Designing a minibinder for a Bacillus ParB-like protein

The target is a ParB-like nuclease family protein from Bacillus, possibly a single domain of it: MKGRLMTIRLKQIVPIYTESISETVKKRMVRCIRNGGNLSKYLVLEKDPNHKRYYLLSGYVAYEAYKEAGLSTVDCIIKPFSDRTEQMVQLLQNMFHDSRSDWMGKSVFISTLLDKGTSIKEIAKRVGVKAKDLERYLLHPEIP

The starting design is a 67-residue minibinder: MSDEELSPEELKELKKIMARLYRRYLKNLGKYSKKSKEEIIDMIADYFAKQHPQLSKESIIEFLKKQ

Modelled complex:
């Protein structure tokens, strides 16, 4: 399902986790914003159905840059609300598609999804990897 | 973010996640990993302290040492 473009107050955006970000990349983005430029990607959010807040699914470096630059609102893509399990699957997909994602993030998210009752087969299907690729983050942190 | 504290339920869930992760790594320690127990604890504590600024890295280390 495609998202909807909306202008959102930064104070209403809630990160799901803390991503390790490059300070150099963030500061370049801050300079771009302060010089009136546009960042290349929108933040991707889900609206909480019960509260005035939006969960951050994508664009963590840009989000930090917007905050540092002092913006009150930003243009975002709003996806339909799902649940924390679906949000974690989406974040895990992003981690596997980004070769720079750290091992701990993958390990923690896979472990947490299993604890919540999502099977390894279902995680693998949704993420688009083999089950053995997930298992290396649970049973064999260094060697498959 | 600065106005929110971890609820008792959130803290309990967080501790469960950290403990399960630690036990998984210990299960494989020496068999597939050259890391010491202290290195494993430090790695987990470092990650979760960054995730949850309201918890100190030292408090997480002390919790994991008891697991």

Every structure and outcome here comes from a computer prediction, with nothing measured at the bench.

What happens when the starting binder receives E4T, K35F, M43L and Y47F? Its Met43 and Tyr47, in the second helix, rest on target Met104, and Tyr47 also covers Gly105 and Val108. Among its loop residues, Lys35 grazes target Glu142 and Glu4 has no lasting partner. The candidate ranks far lower and cannot be placed reliably on the target. Disturbed packing around Met104 is plausible, but no replacement can be singled out.

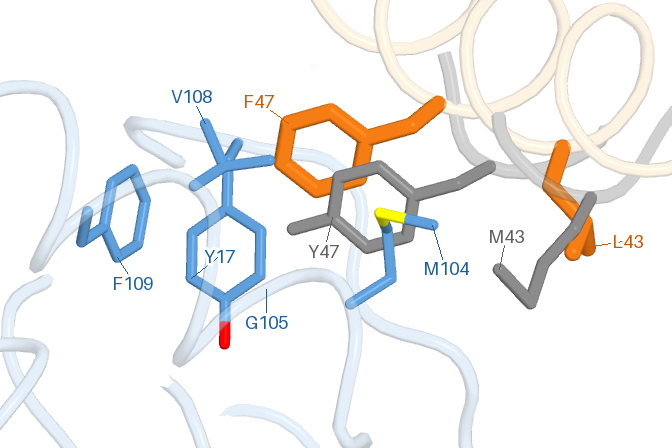
Y47F and M43L, with old side chains gray, new ones orange, and target residues including Met104, Gly105 and Val108 blue. Only one of the repeated predictions is pictured each time, with dashes for its possible hydrogen bonds; the text counts only contacts that most of the models share.

How do L21I, M43Q, F48E and K50P fare together? Binder Leu21 brushes the target helix around Val108, Met43 meets target Met104, Phe48 meets Val108, and the Lys50 backbone hydrogen-bonds to target Thr18. The set is predicted to be very damaging, leaving no clear binding mode. Polar groups facing a hydrophobic patch and a proline within a helix are both possible causes.

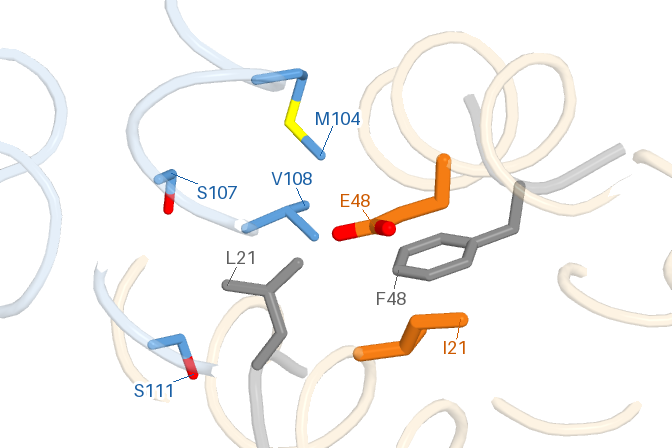
L21I and F48E, overlaid on the earlier pose, beside target Met104, Ser107, Val108 and Ser111.

What does K50L do alone, given that Lys50, in the binder's second helix, bonds to target Thr18 through its backbone? This candidate comes out far behind in the prediction, with no dependable placement. Leucine has the same backbone groups, so that contact does not explain the loss.

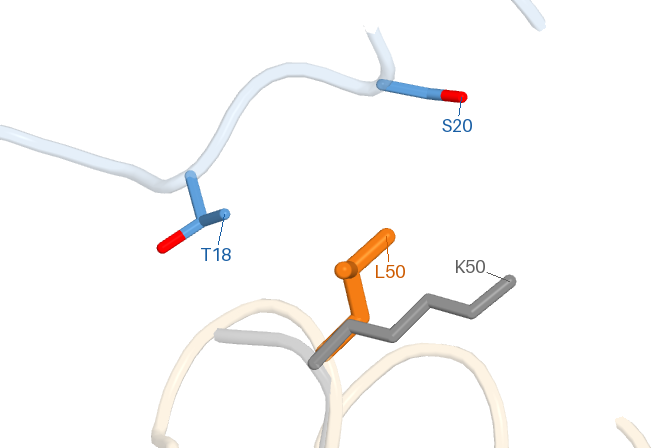
K50L, overlaid on the earlier pose, near target Thr18 and Ser20.

Binder Phe48 lies against target Val108, so what follows from F48L, which keeps the position hydrophobic? The result is a much poorer predicted binder whose position on the target is uncertain. The size or flat shape of the ring probably matters, beyond its hydrophobicity.

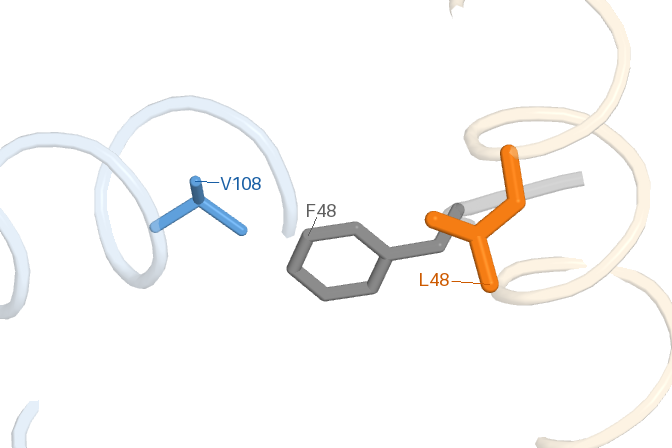
F48L beside target Val108.

In the binder's first helix, Arg24 leans on target Ser111 and hydrogen-bonds to it. How does R24K compare? It ranks far lower, and no convincing complex emerges. Since the positive charge is retained, the likely loss is arginine's reach and its broad hydrogen-bonding tip.

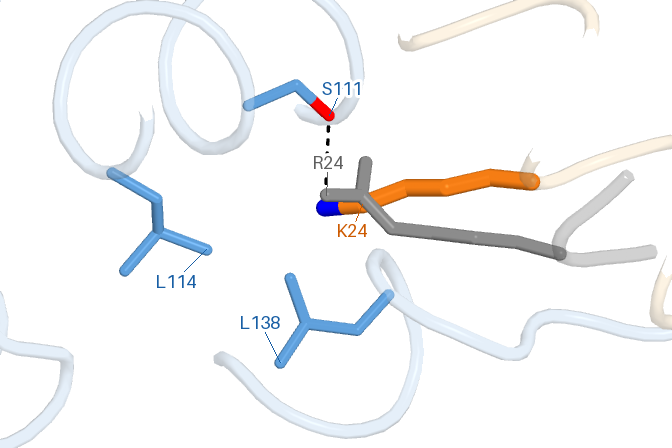
R24K with target Ser111, Leu114 and Leu138.

What is the effect of K16M, Y47D, F48H and Q51N? Binder Lys16 has no regular partner, Tyr47 and Phe48 between them cover target Met104, Gly105 and Val108, and Gln51 lies along target Tyr17 and Thr18, bonding to the latter's backbone. The candidate is expected to be a much weaker binder and has no settled pose. Replacing two large rings with smaller polar groups may strip away packing, though the shortened residue 51 could also contribute.

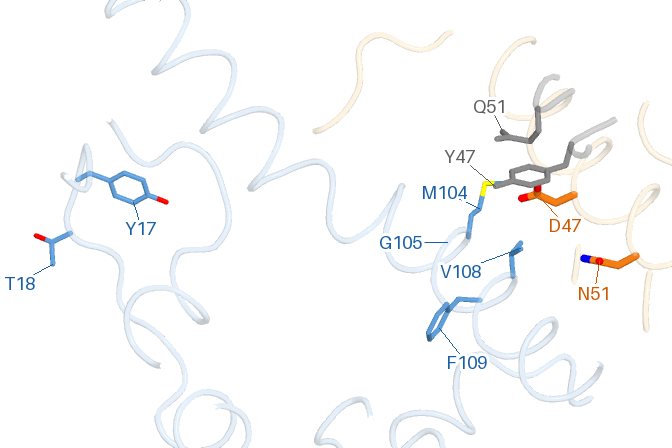
Y47D and Q51N near target Tyr17, Thr18, Met104 and Val108.

R24G removes the binder side chain that bonds to target Ser111. Where does it rank? It falls plainly lower than the starting design, again without a trustworthy pose. Both replacements here suggest a need for arginine itself, though the contacts do not say why glycine costs less than lysine.

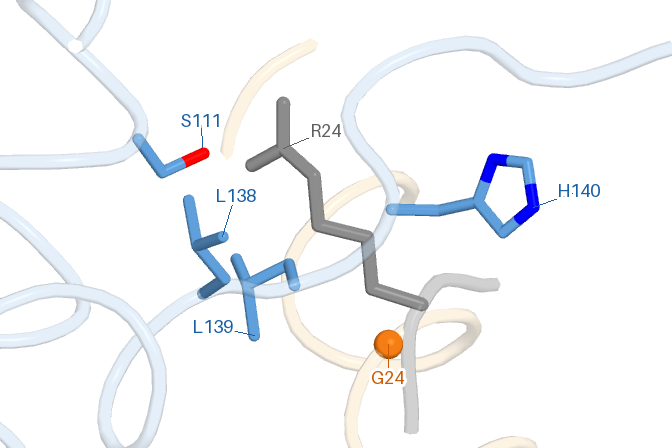
R24G with target Ser111, Leu138, Leu139 and His140.

What comes of Y47L alone, at the binder ring that spans target Met104, Gly105 and Val108? The replacement is predicted to be severely damaging, and the complex becomes uncertain. Glycine leaves a shallow spot on a helix surface, which a broad ring probably covers better than a branched leucine.

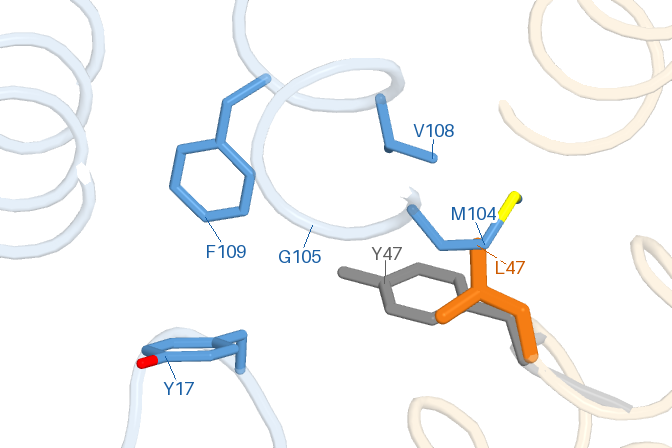
Y47L, overlaid on the earlier pose, near target Met104, Gly105, Val108 and Phe109.

Leu29, late in the binder's first helix, makes no consistent contact with the target. What does L29F change? The candidate comes out ahead in the prediction and becomes the working design. Phe29 nestles against target Trp103, Leu139, His140 and Pro141, while binder Ser33 takes over from Tyr32 against His140. The larger ring seems to reach a mostly hydrophobic surface that leucine leaves uncovered.

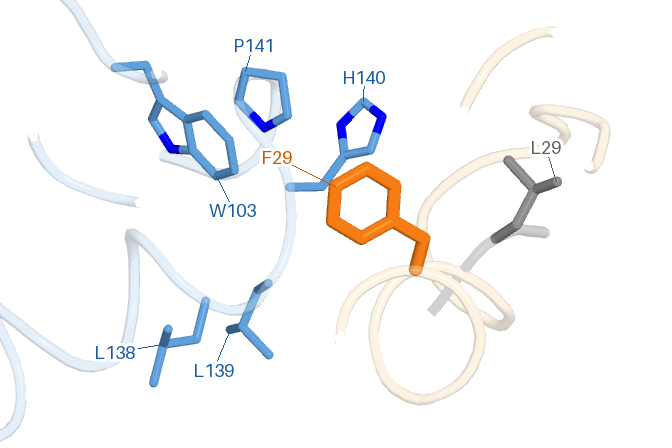
L29F among target Trp103, Leu139, His140 and Pro141.

Next door, binder Asn28 hydrogen-bonds to the backbone of target Leu138. How does N28H fare? It ranks far below the working design, with no reliable arrangement of the two chains. A bond to backbone demands precise distance and angle, which the bulkier histidine may be unable to meet.

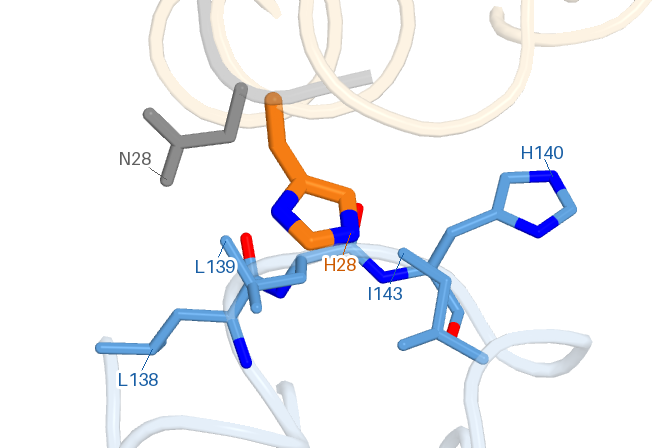
N28H, overlaid on the earlier pose, near target Leu138, Leu139, His140 and Ile143.

What about K15E, a charge reversal at a first-helix position with no steady target partner? This is a far poorer predicted binder. Glu15 has no steady partner either, yet the binder shifts and its Ser33 loses touch with target His140. Direct contacts do not account for the shift, and altered long-range electrostatics is only a guess.

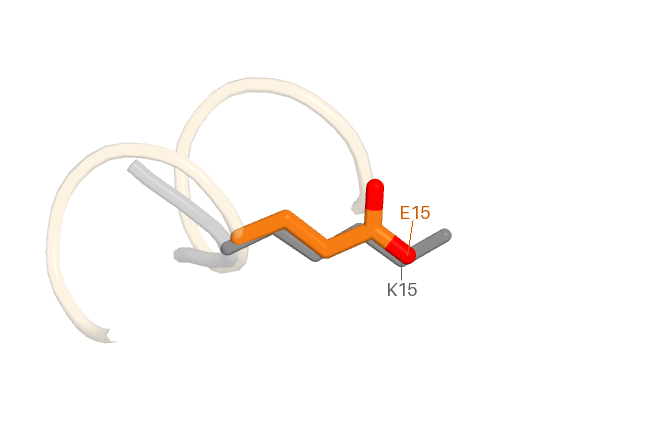
K15E, with no target residue near enough to be drawn.

Glu4, in the binder's opening loop, also lacks a lasting contact. What does E4Y do? It is predicted to be tolerated, ranking about level, and is not kept. Tyr4 finds no stable partner, while binder Gln51 gains packing with target Tyr17 and binder Lys35 leaves target His140. The loop apparently contributes little in this setting.

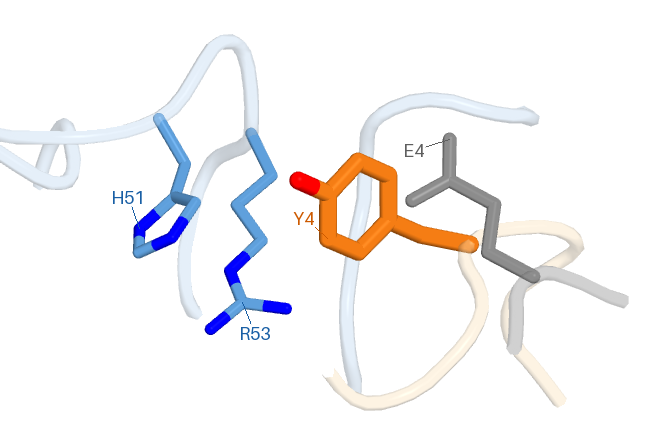
E4Y, with the old binder overlaid on the new pose, near target His51 and Arg53.

Binder Tyr25 sits against target Trp103 and Met104 and hydrogen-bonds to Ser107. What is the outcome of Y25W? The candidate falls far behind in the prediction and cannot be positioned with confidence. Tryptophan lacks the hydroxyl and is wider, so it probably forfeits the bond and may crowd the site.

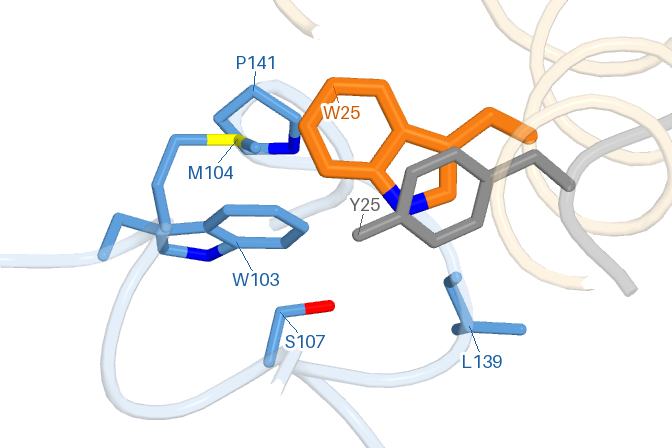
Y25W beside target Trp103, Met104 and Ser107.

One helical turn earlier, binder Leu21 only skims target Val108 and Ser111. How does L21M rank? Far lower, with no well-defined complex. Such light contacts hardly explain so large an effect, although leucine's compact branched shape may help seat the binder's helices in a way that flexible methionine does not.

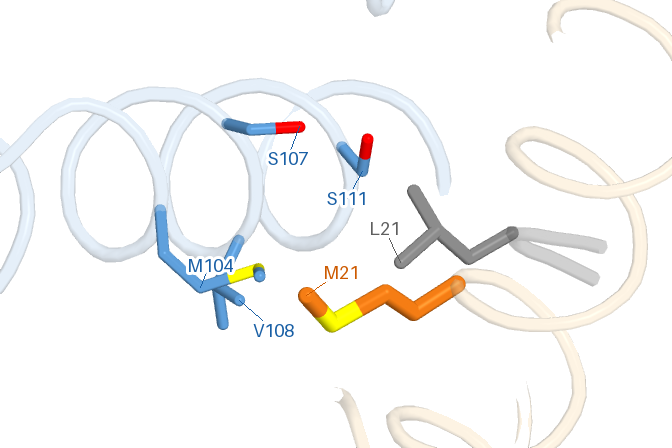
L21M near target Met104, Ser107, Val108 and Ser111.

What happens when E4Y is combined with S7T, R20N and H52Y? Of the four old binder residues, only Arg20 in the first helix has a steady partner, target Asp115. The combination is predicted to be advantageous, and all four replacements enter the working design. Asn20 both touches and hydrogen-bonds to Asp115, Tyr4 now rests on target Val14 and Arg53, Thr7 grazes target His51, and Tyr52 has no lasting contact. Elsewhere, binder Glu10 forms a salt bridge with Arg53 but comes close to target Asp48. Binder Gln51 trades packing on target Thr18 for a bond to the Pro15 backbone, and binder Lys35 leaves target His140. The gain may come from the new bond at position 20 or from engaging the start of the chain. No single replacement can take the credit, and E4Y alone is neutral.

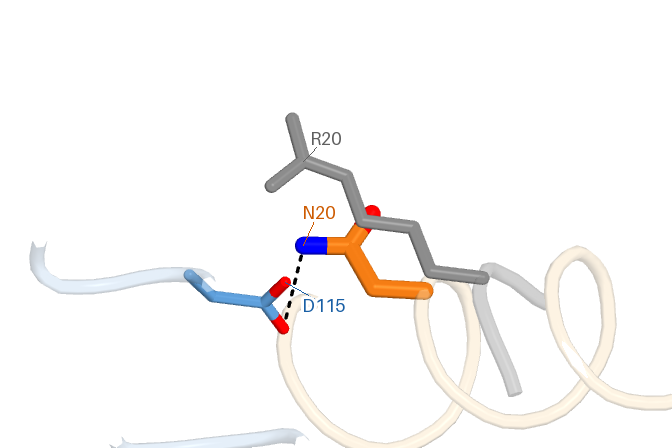
R20N beside target Asp115.

Binder Glu10 now pairs with target Arg53 while sitting near the like charge of target Asp48. What follows from shortening it with E10D? The candidate is expected to be a stronger binder and becomes the working design. Asp10 keeps the salt bridge without the close approach to Asp48, so reduced repulsion is a likely reason. Binder Tyr4 also moves from Arg53 to target Pro15, and binder Gln51 regains packing with target Thr18 while losing a bond to the Tyr17 backbone.

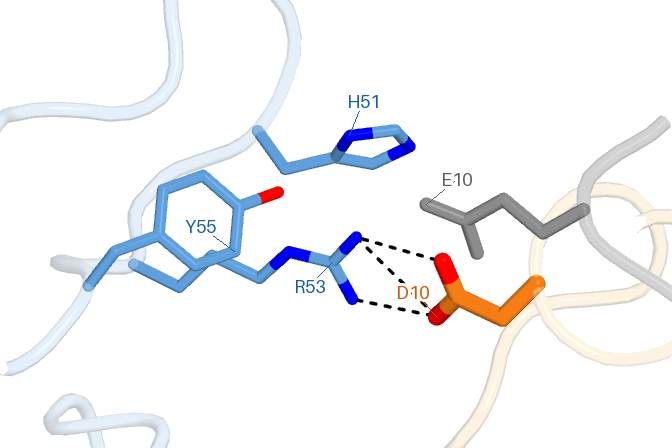
E10D with target His51, Arg53 and Tyr55.

How do D3Y, Y4P, Y32K and S33G fare as a group? Binder Asp3 brushes target Lys11, Tyr4 covers target Val14 and Pro15, Tyr32 meets target Leu139 and Ile143, and Ser33 meets target His140. The prediction is essentially unchanged, so the working design stays. Tyr3 takes up Pro15 and Pro4 holds Val14, whereas Lys32 and Gly33 lose their contacts and binder Phe29 adds target Leu138. Either gains offset losses, or these peripheral contacts matter little.

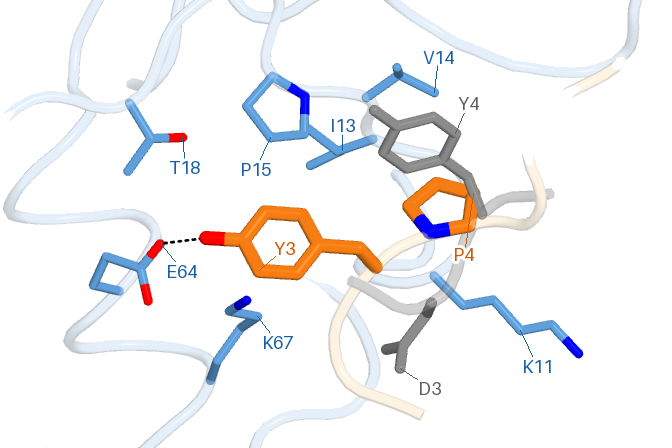
Y4P and D3Y near target Lys11, Val14 and Pro15.

What results from Y4H, E5R, L21K and F29Y? Binder Tyr4 lies on target Val14 and Pro15, Glu5 just reaches target Arg53, Leu21 now presses on target Val108, and Phe29 covers target Leu139, His140 and Pro141. The candidate ranks much lower, and its placement is unresolved. A charge beside Val108 is a reasonable suspect, since even methionine at position 21 is costly, but the other replacements could share the blame.

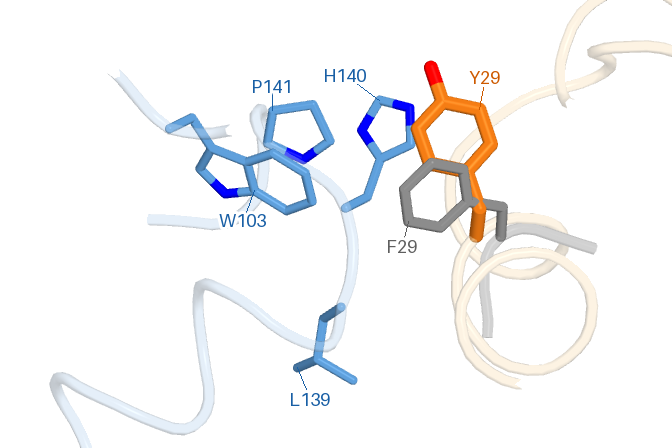
F29Y, overlaid on the earlier pose, among target Trp103, Leu139, His140 and Pro141.

What does D3N do, removing a charge from a binder loop residue in glancing contact with target Lys11? It is predicted to be tolerated, with no real gain, and is not carried forward. Asn3 only brushes target Lys11 and Lys67, which suggests that little depends on this charge.

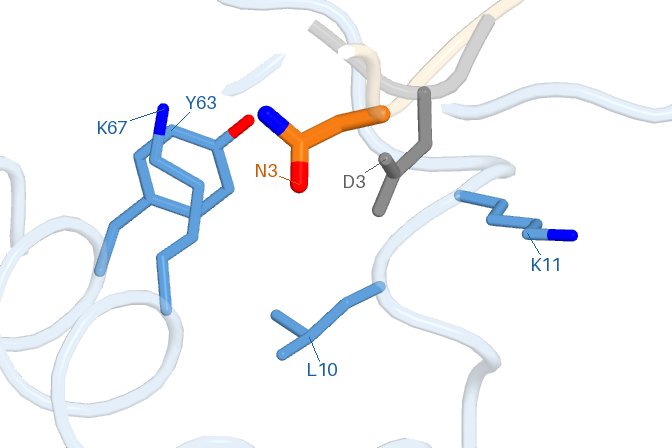
D3N near target Lys11 and Lys67.

The best design overall carries E4Y, S7T, E10D, R20N, L29F and H52Y, ranks far higher than the start, and has a confidently predicted interface: MSDYELTPEDLKELKKIMANLYRRYLKNFGKYSKKSKEEIIDMIADYFAKQYPQLSKESIIEFLKKQ

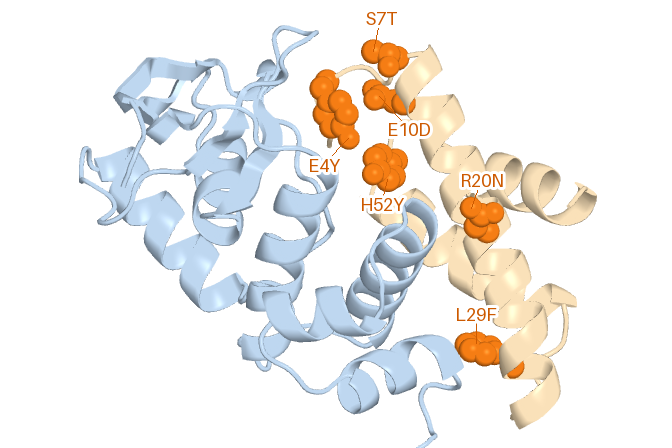
The final complex, with the target pale blue, the binder pale orange and side chains that differ from the start as orange spheres.

The predictions favor a binder that covers the target helix around Trp103, Met104 and Val108 with closely fitting hydrophobic side chains: leucine at 21, tyrosine at 25 and 47, and phenylalanine at 48. Binder Met43 joins this patch, though it is never tested alone. Phenylalanine at 29 extends the cover to target Leu139, His140 and Pro141. Around this core, they favor polar groups of particular lengths: arginine at 24 for target Ser111 and Asp115, asparagine at 28 for the target Leu138 backbone, and aspartate at 10 for target Arg53. Binder Asn20 and Gln51 add modelled hydrogen bonds whose separate worth is unknown.

The predictions disfavor swapping the rings at binder positions 47 and 48 for leucine, enlarging residues 25 or 28, and even mild-looking replacements such as R24K and L21M. They also favor keeping binder Lys15 and Lys50, for reasons the contacts do not reveal. The most room for variation appears at the edges of the interface, at binder positions 3, 4, 32 and 33.